An arginine in an exposed loop, flanked by acidic residues on one side and prolines and a tryptophan on the other, marks the antibody's site on a quercetin dioxygenase-like cupin family protein from Actinomycetes.

Target: MRVTETPNAVMTTYASPTQGSQELSVWRVEMKATAQGPVHVVDSEQVWTGLSGHARISLGTEELELKAGEALVLPAGVERQVTATEDFTAVVSGYGHAKVSVPGEDTDRGTPPWIS

Starting antibody Fv: VH: EVQLLESGGGLVQPGGSLRLSCAASGFTSKYARESWVRQAPGKGLEWVSSIIFNSFFTYYADSVKGRFTISRDNSKNTLYLQMNSLRAEDTAVYYCARDNFEEPFDPSGLSVWGQGTTVTVSS VL: QAVLTQPASLSASPGASASLTCTLRSGISVGKYNIYWYQQKPGSPPQYLLRYYSDSYKQQGSGVPSRFSGSKDASANAGILLISGLQSEDEADYYCMIDYRSRYVFGGGTKLTVL

Modelled complex:
């Protein structure tokens, strides 16, 4: 398993194209309470499955909550931002060649290392 | 805090080559967008080239495309600009610049700048 | 036609406000872009001031005083840098920038004089 750390999260990649999959990536996200991820857009669908704790997810104009045992579908093309209101963990499933961008930029940032 | 230090500038004849380096210290993400921006004497800022995702995507201004090559060495946390077929109009201070990278998708643009290195192309 | 246009110069008095404009070319909507602002004093590298996309998506540069702020004027298709309470040290060149078609594009810069 590959581990990638950012200031706001620890990602553990369980499966991805560089690890032998064809289409899908699966990774765990761990966020400390109060951590706030970036506003970003993904060009493909992701499913976020809560394992522990609680997060608030801004998705377009909506505010959603994700708790242990629940799952949310984050559709392609919609701005999102995840904020951990407690120490939070989730498993995320998505497209292994997903491209990520930020609002106001013409150029995508490519495929993040925890996905590829 | 990220700090950037350029080196490799100097005096060179037209048609010559130089390689600029930009060493980064402090926390950096290999996925940050890193750029070279130049400024000719008495002129404004001109973007030259950018690199993102561990050399996966490279971009060049039309004025340098085919003559300049941007690259990086992740093990040394160093950005490079190979400049070939230099012309008098390439004379400028060359800055390296990048995100002050606190989060992988932070849109901070060119928030961190080096002090610059001077390239003079003259007969 | 230039992608970004800035007036070459602007003067204002100490204590007053200056409104620096960055106009995007016709056919390129200001609403779609982060507008980045930089200050450059003679002999120094540019310094990042701030980014503005919207009131809910903006960023002040580290150590940049709150009297510097960004906005957009959609009817003028322009990004705006507002500097209030002008001080003599605000005399500098100011550049706007956008990420356009995978390229960073700078405006020509505005020289602000504080009289």
């Amino acid at each position: 398993m590959r581990v990638t750390e950012t200031p706001n999260a620890v990602m553990t990649t369980y499966a991805s194209p560089t690890q032998g999959s064809q289409e899908l990536s699966v990774w765990r996200v761990e966020m400390k309470a109060t951590a706030q991820g970036p506003v970003h857009v993904v060009d493909s669908e992701q499913v976020w499955t809560g394992l522990s704790g609680h997060a608030r997810i801004s998705l377009g104009t909506e505010e959603l909550e994700l708790k242990a045992g629940e799952a949310l579908v984050l559709p392609a093309g919609v701005e999102r931002q995840v904020t951990a209101t407690e120490d939070f963990t989730a498993v995320v499933s998505g497209y292994g060649h997903a491209k990520v961008s930020v609002p106001g930029e013409d150029t995508d940032r490519g495929t993040p290392p925890w996905i590829s | 805090e990220v700090q950037l230090l350029e080196s490799g500038g100097g005096l060179v004849q037209p048609g010559g080559s130089l390689r600029l380096s930009c060493a980064a210290s402090g926390f950096t993400s290999k996925y940050a967008r890193e750029s070279w921006v130049r400024q000719a004497p008495g002129k404004g800022l001109e973007w030259v080239s950018s690199i993102i995702f561990n050399s996966f995507f490279t971009y060049y201004a039309d004025s340098v495309k085919g003559r300049f090559t941007i690259s990086r060495d992740n093990s040394k946390n160093t950005l490079y600009l190979q400049m070939n077929s230099l012309r008098a109009e390439d004379t400028a201070v060359y800055y390296c610049a990048r995100d002050n990278f606190e989060e992988p998708f932070d849109p901070s643009g060119l928030s961190v700048w080096g002090q610059g290195t001077t390239v003079t192309v003259s007969s | 036609q230039a992608v970004l246009t800035q007036p070459a110069s602007l003067s204002a008095s100490p204590g007053a406000s200056a409104s620096l404009t960055c106009t995007l070319r016709s056919g390129i909507s200001v609403g779609k872009y982060n507008i980045y602002w930089y200050q450059q004093k003679p002999g120094s590298p540019p310094q990042y001031l701030l980014r503005y996309y919207s009131d809910s998506y903006k960023q002040q540069g580290s150590g940049v005083p709150s009297r510097f702020s960004g906005s957009k004027d959609a009817s003028a298709n322009a990004g705006i840098l507002l500097i209030s309470g002008l001080q003599s040290e605000d005399e500098a060149d100011y550049y706007c920038m956008i990420d356009y078609r995978s390229r960073y594009v700078f405006g020509g810069g505005t020289k602000l004089t504080v009289l």

All structures and binding outcomes here are computer predictions, not measurements. Numbering is sequential along each chain. Antibody residues are labelled heavy or light, and unlabelled residues belong to the target.

## Mutant 1

Heavy Ile52Trp with light Ser102Thr is predicted to be tolerated, and the starting design remains the baseline. The tryptophan lies against Arg109, as the isoleucine does. The threonine gives up the serine's hydrogen bonds to Thr107, with no evident net cost.

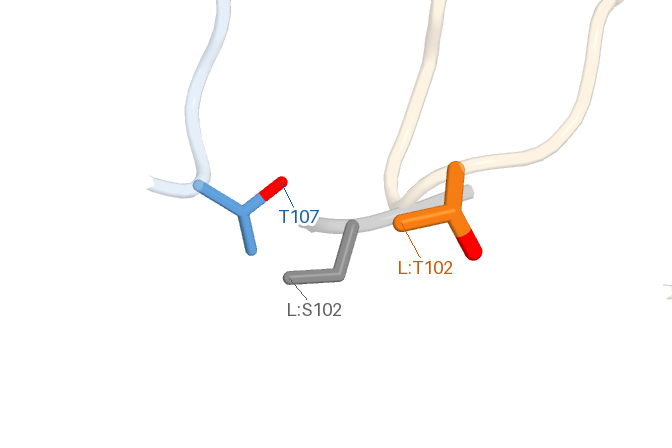
Light Ser102Thr beside Thr107, with the old side chain gray, the new one orange and the target blue. The close-ups each come from a single predicted structure, whose polar contacts are dashed; some don't hold up in repeat predictions, and the text doesn't count them.

## Mutant 2

Combining heavy Asp99Ile, light Tyr33Ile and light Ser102Thr ranks far worse. The model cannot place this antibody reliably, so its contacts are unknown. One possible cause is that isoleucine cannot reproduce the hydrogen bond from light Tyr33 to Asp106.

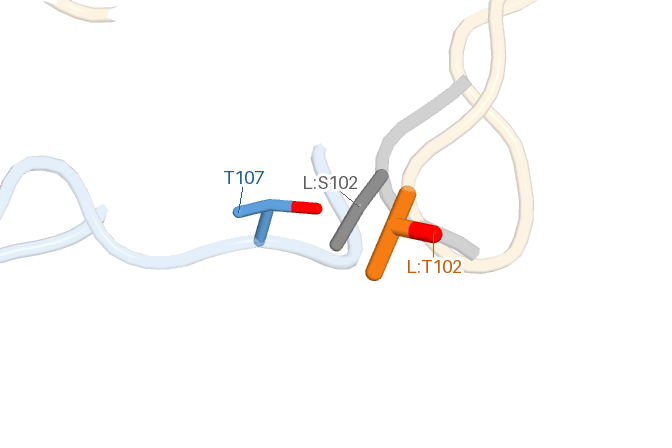
Light Ser102Thr, shown with Thr107.

## Mutant 3

Heavy Phe56Tyr, Phe57Thr and Glu102Trp are predicted to improve binding, and all three enter the baseline. Only the tryptophan makes steady contact, resting on Pro7, which the glutamate merely grazes. Aromatic rings pack well against proline, although the gain cannot be assigned to one replacement.

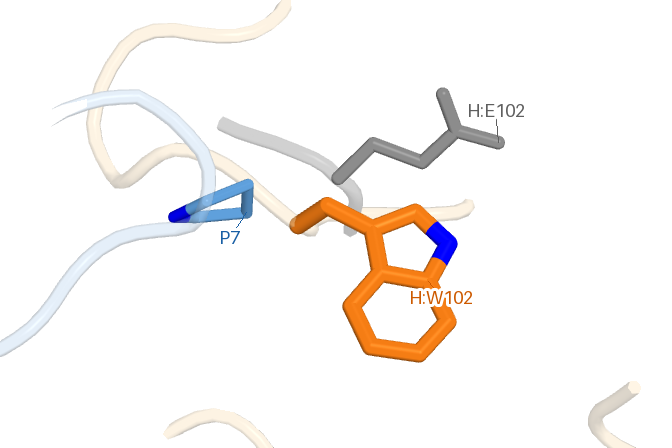
Heavy Glu102Trp beside Pro7.

## Mutant 4

With heavy Glu103Arg, heavy Ser108Arg and light Tyr36Trp, the design ranks worse. Heavy position 103 trades a hydrogen bond to Asn8 for one to the Gln36 backbone. Heavy Arg108 forms a salt bridge with Glu105 but also brings positive charge near Arg109. The antibody shifts, and light Tyr33 loses Asp106.

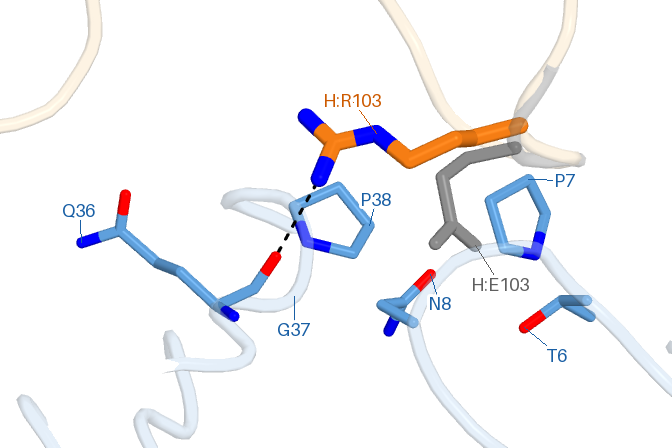
Heavy Glu103Arg with Pro7, Asn8, Gln36 and their neighbours.

## Mutant 5

Heavy Trp102Gly, light Tyr53Asp and light Arg101Ile are predicted to be severely damaging. Two rings disappear, one from Pro7 and one from Pro103 and Gly104, and the pose moves. Lost packing is a plausible cause, since light position 101 keeps its backbone hydrogen bond to Asp106.

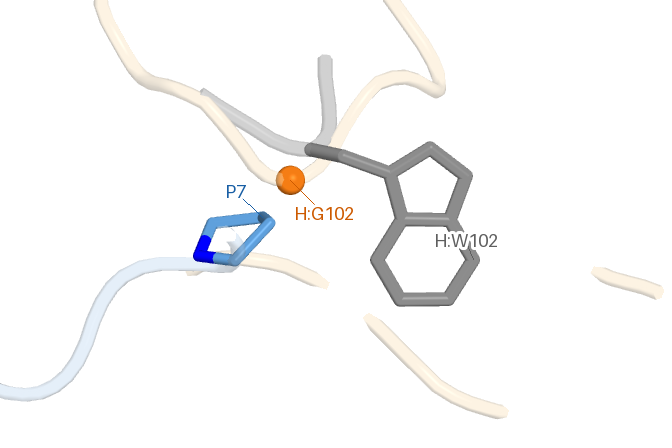
Heavy Trp102Gly beside Pro7.

## Mutant 6

Heavy Phe53Asn with heavy Phe105Gly ranks better and becomes the baseline. Heavy position 53 has no steady contact before or after, but heavy Phe105 gives up extensive packing, including on Pro38, Arg109, Pro112 and Trp114. The antibody resettles, with heavy Tyr31 now covering Pro112 and Trp114 and hydrogen bonding to the Arg109 backbone. A small, flexible glycine may permit this arrangement.

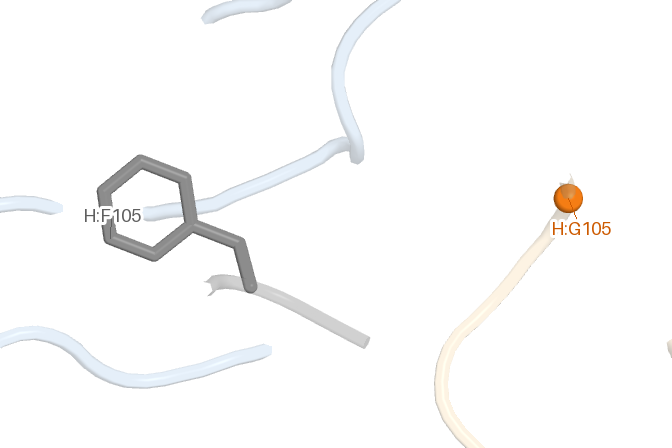
Heavy Phe105Gly, with the old antibody laid onto the new pose.

## Mutant 7

Heavy Asn54Ser, light Tyr36Asn and light Tyr57Gly are predicted to impair binding. The serine keeps a hydrogen bond to the Thr111 backbone but loses Pro113 and Ser116. The light chain loses a hydrogen bond to Glu105 and packing on Val39 and Pro103. The smaller residues seem to lack the necessary reach.

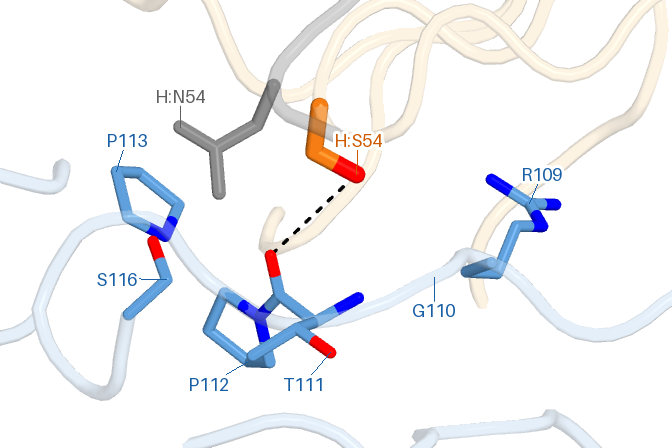
Heavy Asn54Ser with Thr111, Pro113, Ser116 and nearby residues.

## Mutant 8

The mutant carrying heavy Phe101Glu, light Tyr36Arg and light Arg101Tyr ranks much worse. The phenylalanine's packing on Val100, Val102 and Arg109 vanishes, and the shifted pose separates heavy Tyr31 from Pro112 and Trp114. A salt bridge from light Arg36 to Glu105 apparently cannot compensate.

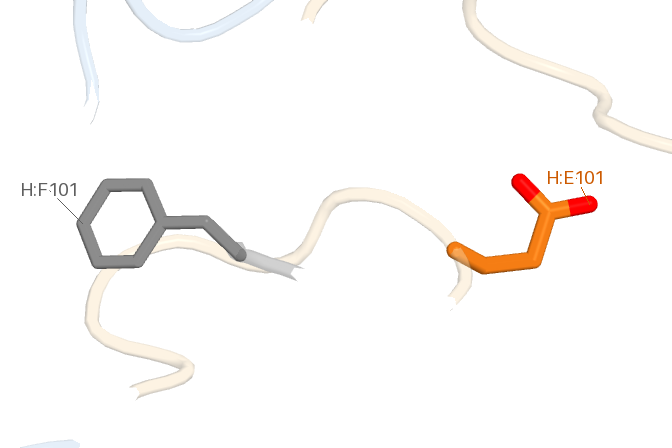
Heavy Phe101Glu, with the old antibody superposed on the new pose.

## Mutant 9

Heavy Asn100Gly, Trp102Val and Ser108Leu are predicted to impair binding greatly. Valine retains the tryptophan's contacts with Thr6 and Trp114 but misses Pro38 and His40, and light Asp99 loses a hydrogen bond to the Asp106 backbone. Other contacts appear, including the leucine's with Val102, so the size of the drop is not fully explained.

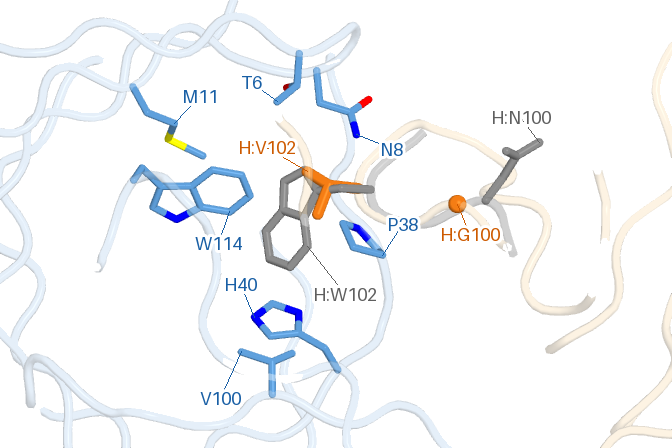
Heavy Trp102Val and Asn100Gly with residues including Thr6, Pro38, His40 and Trp114.

## Mutant 10

Heavy Trp102Phe plus light Asn34Ser ranks level with the baseline, which is kept. The smaller ring still covers Pro38, His40 and Trp114. The serine preserves the hydrogen bonds to Pro103 and Gly104; the latter joins two backbones and so asks little of the side chain.

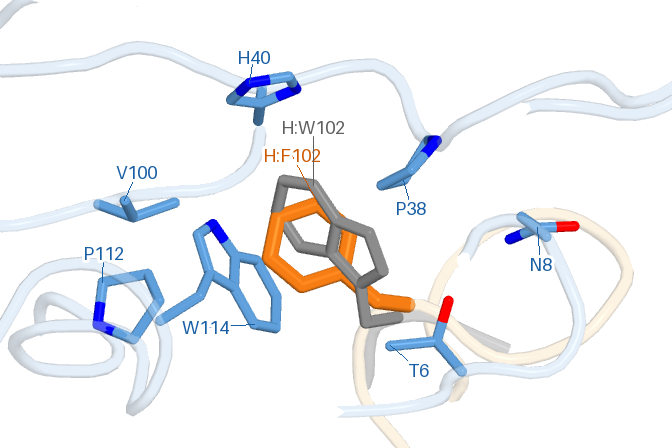
Heavy Trp102Phe among Pro38, His40, Trp114 and their neighbours.

## Mutant 11

Heavy Lys30Asp, heavy Trp102Glu and light Lys32Asp are predicted to be advantageous and are carried forward. The restored glutamate now lies along Thr6, Pro38 and Trp114, with a backbone hydrogen bond to Asn8. Heavy Asp106 gains a salt bridge to Arg109, while heavy Arg33 leaves Glu105 and Arg109 to bond with Thr107. Neither new aspartate makes much contact, so any contribution from them may come through overall charge.

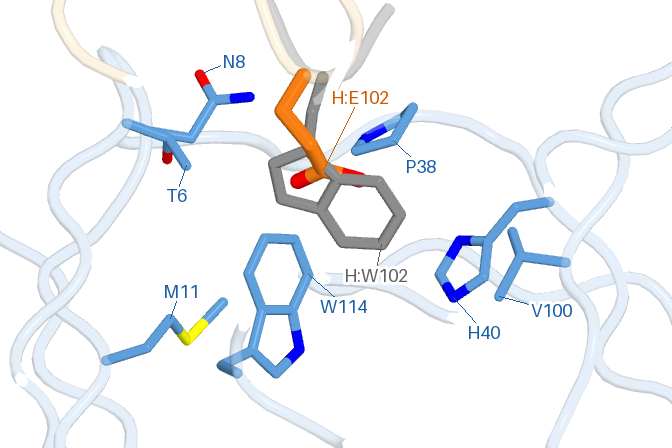
Heavy Trp102Glu with Thr6, Asn8, Pro38, Trp114 and nearby residues.

## Mutant 12

Together, heavy Asn54Gly, light Tyr33Leu and light Arg101His rank worse. Glycine loses both Thr111 and Pro113, and leucine, having no hydroxyl, drops the hydrogen bond to Asp106. The histidine keeps its position's backbone bond to Asp106, making the other two replacements likelier causes.

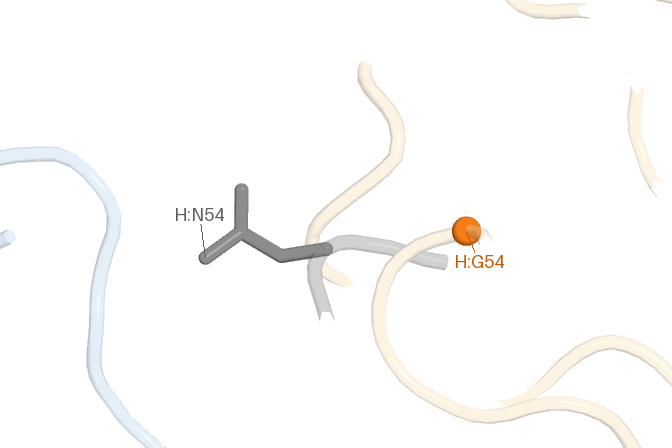
Heavy Asn54Gly, with the old antibody laid onto the new pose.

## Mutant 13

Heavy Thr28Asp, heavy Phe101Arg and light Tyr36Arg are predicted to be strongly damaging. Both new arginines sit close to Arg109. Repulsion may outweigh the salt bridge between light Arg36 and Glu105.

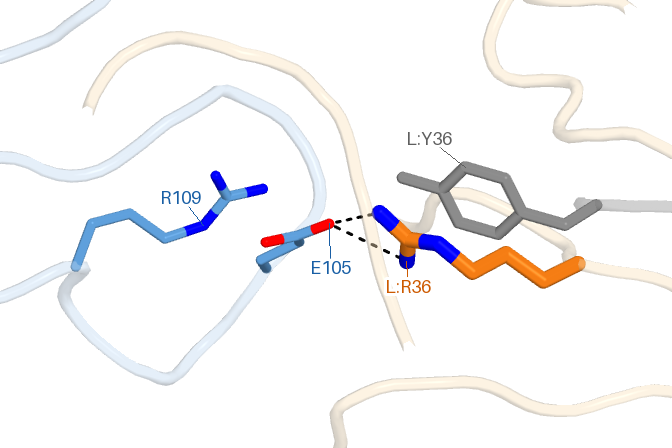
Light Tyr36Arg with Glu105 and Arg109.

## Mutant 14

Pairing heavy Asn54Ser with light Tyr36Trp ranks far worse. Serine again holds Thr111 but not Pro113. Tryptophan touches Glu105 without the tyrosine's hydrogen bond, suggesting that a ring alone is insufficient there. Heavy Glu102 also loses Thr6 and its bond to Asn8.

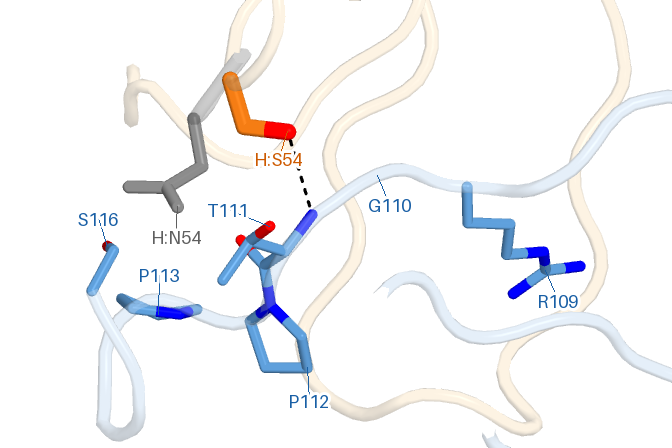
Heavy Asn54Ser beside Arg109 through Pro113 and Ser116.

## Mutant 15

Heavy Asn54Ser, heavy Glu102Phe and light Asn34Ser are predicted to impair binding. The light serine preserves its position's contacts, but the heavy replacements lose Pro113, Thr6 and Asn8. The salt bridge from heavy Asp106 to Arg109 also breaks. Since the phenylalanine and light serine are tolerated in mutant 10, heavy Ser54 or the changed baseline may explain the difference.

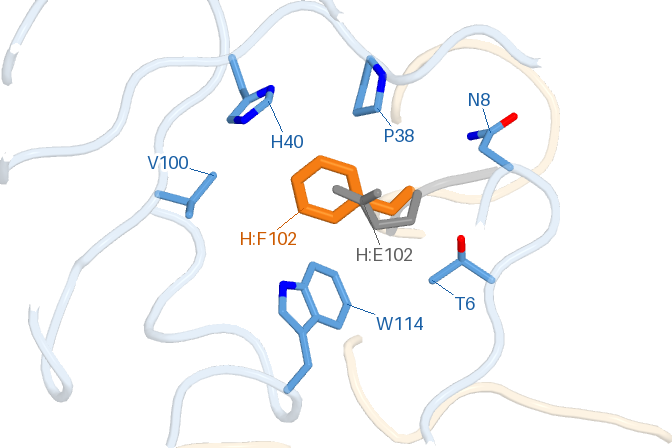
Heavy Glu102Phe with Thr6, Asn8, Pro38, Trp114 and their neighbours.

## Mutant 16

Heavy Phe101His with light Asn34Asp ranks much worse. No trustworthy pose emerges, so any explanation is tentative. Histidine is more polar than the ring it replaces against Arg109, and aspartate may bring negative charge too near Glu105.

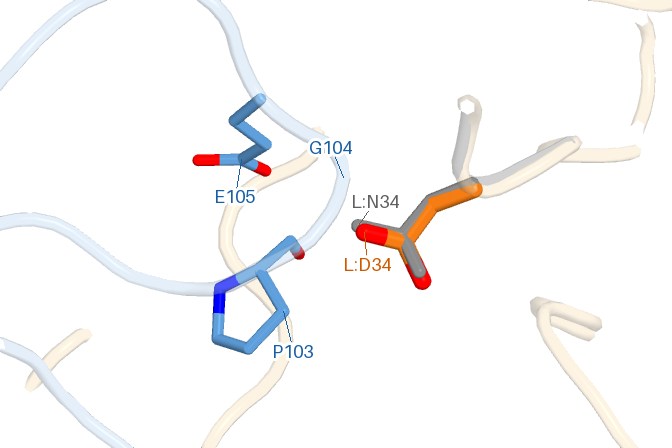
Light Asn34Asp laid onto the baseline pose, beside Pro103, Gly104 and Glu105.

## The resulting design

Mutant 11 is the best overall, ranking far better than the start, with a confidently predicted interface. It carries heavy Lys30Asp, Phe53Asn, Phe56Tyr, Phe57Thr and Phe105Gly, plus light Lys32Asp.

Final antibody: VH: EVQLLESGGGLVQPGGSLRLSCAASGFTSDYARESWVRQAPGKGLEWVSSIINNSYTTYYADSVKGRFTISRDNSKNTLYLQMNSLRAEDTAVYYCARDNFEEPGDPSGLSVWGQGTTVTVSS VL: QAVLTQPASLSASPGASASLTCTLRSGISVGDYNIYWYQQKPGSPPQYLLRYYSDSYKQQGSGVPSRFSGSKDASANAGILLISGLQSEDEADYYCMIDYRSRYVFGGGTKLTVL

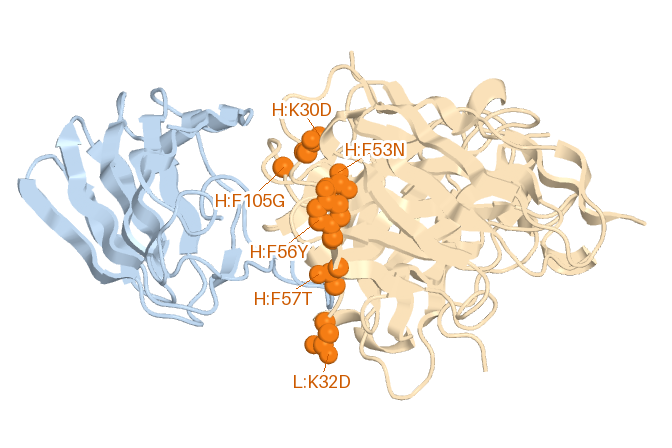
The final complex, with the target pale blue, the antibody pale orange and side chains that differ from the start as orange spheres.

## What this target wants

Because the replacements come in groups, preferences at single positions are inferences. Around Arg109, the predictions favor a nonpolar ring at heavy Phe101 and an acidic partner at heavy Asp106. They favor heavy Tyr31 across Pro112, Pro113 and Trp114, and an amide at heavy Asn54 that reaches both Thr111 and Pro113. Heavy position 102 accepts glutamate or an aromatic ring depending on context, while heavy position 105 can do without a side chain.

Along the acidic loop, the predictions favor hydrogen-bonding tyrosines, light Tyr33 for Asp106 and light Tyr36 for Glu105. A small, neutral, polar residue suits light position 34, and the rings of light Tyr53 and Tyr57 cover Gly104 and Pro103. The predictions disfavor adding arginines near Arg109, shortening heavy Asn54, making heavy position 101 polar or charged, and replacing these light-chain tyrosines.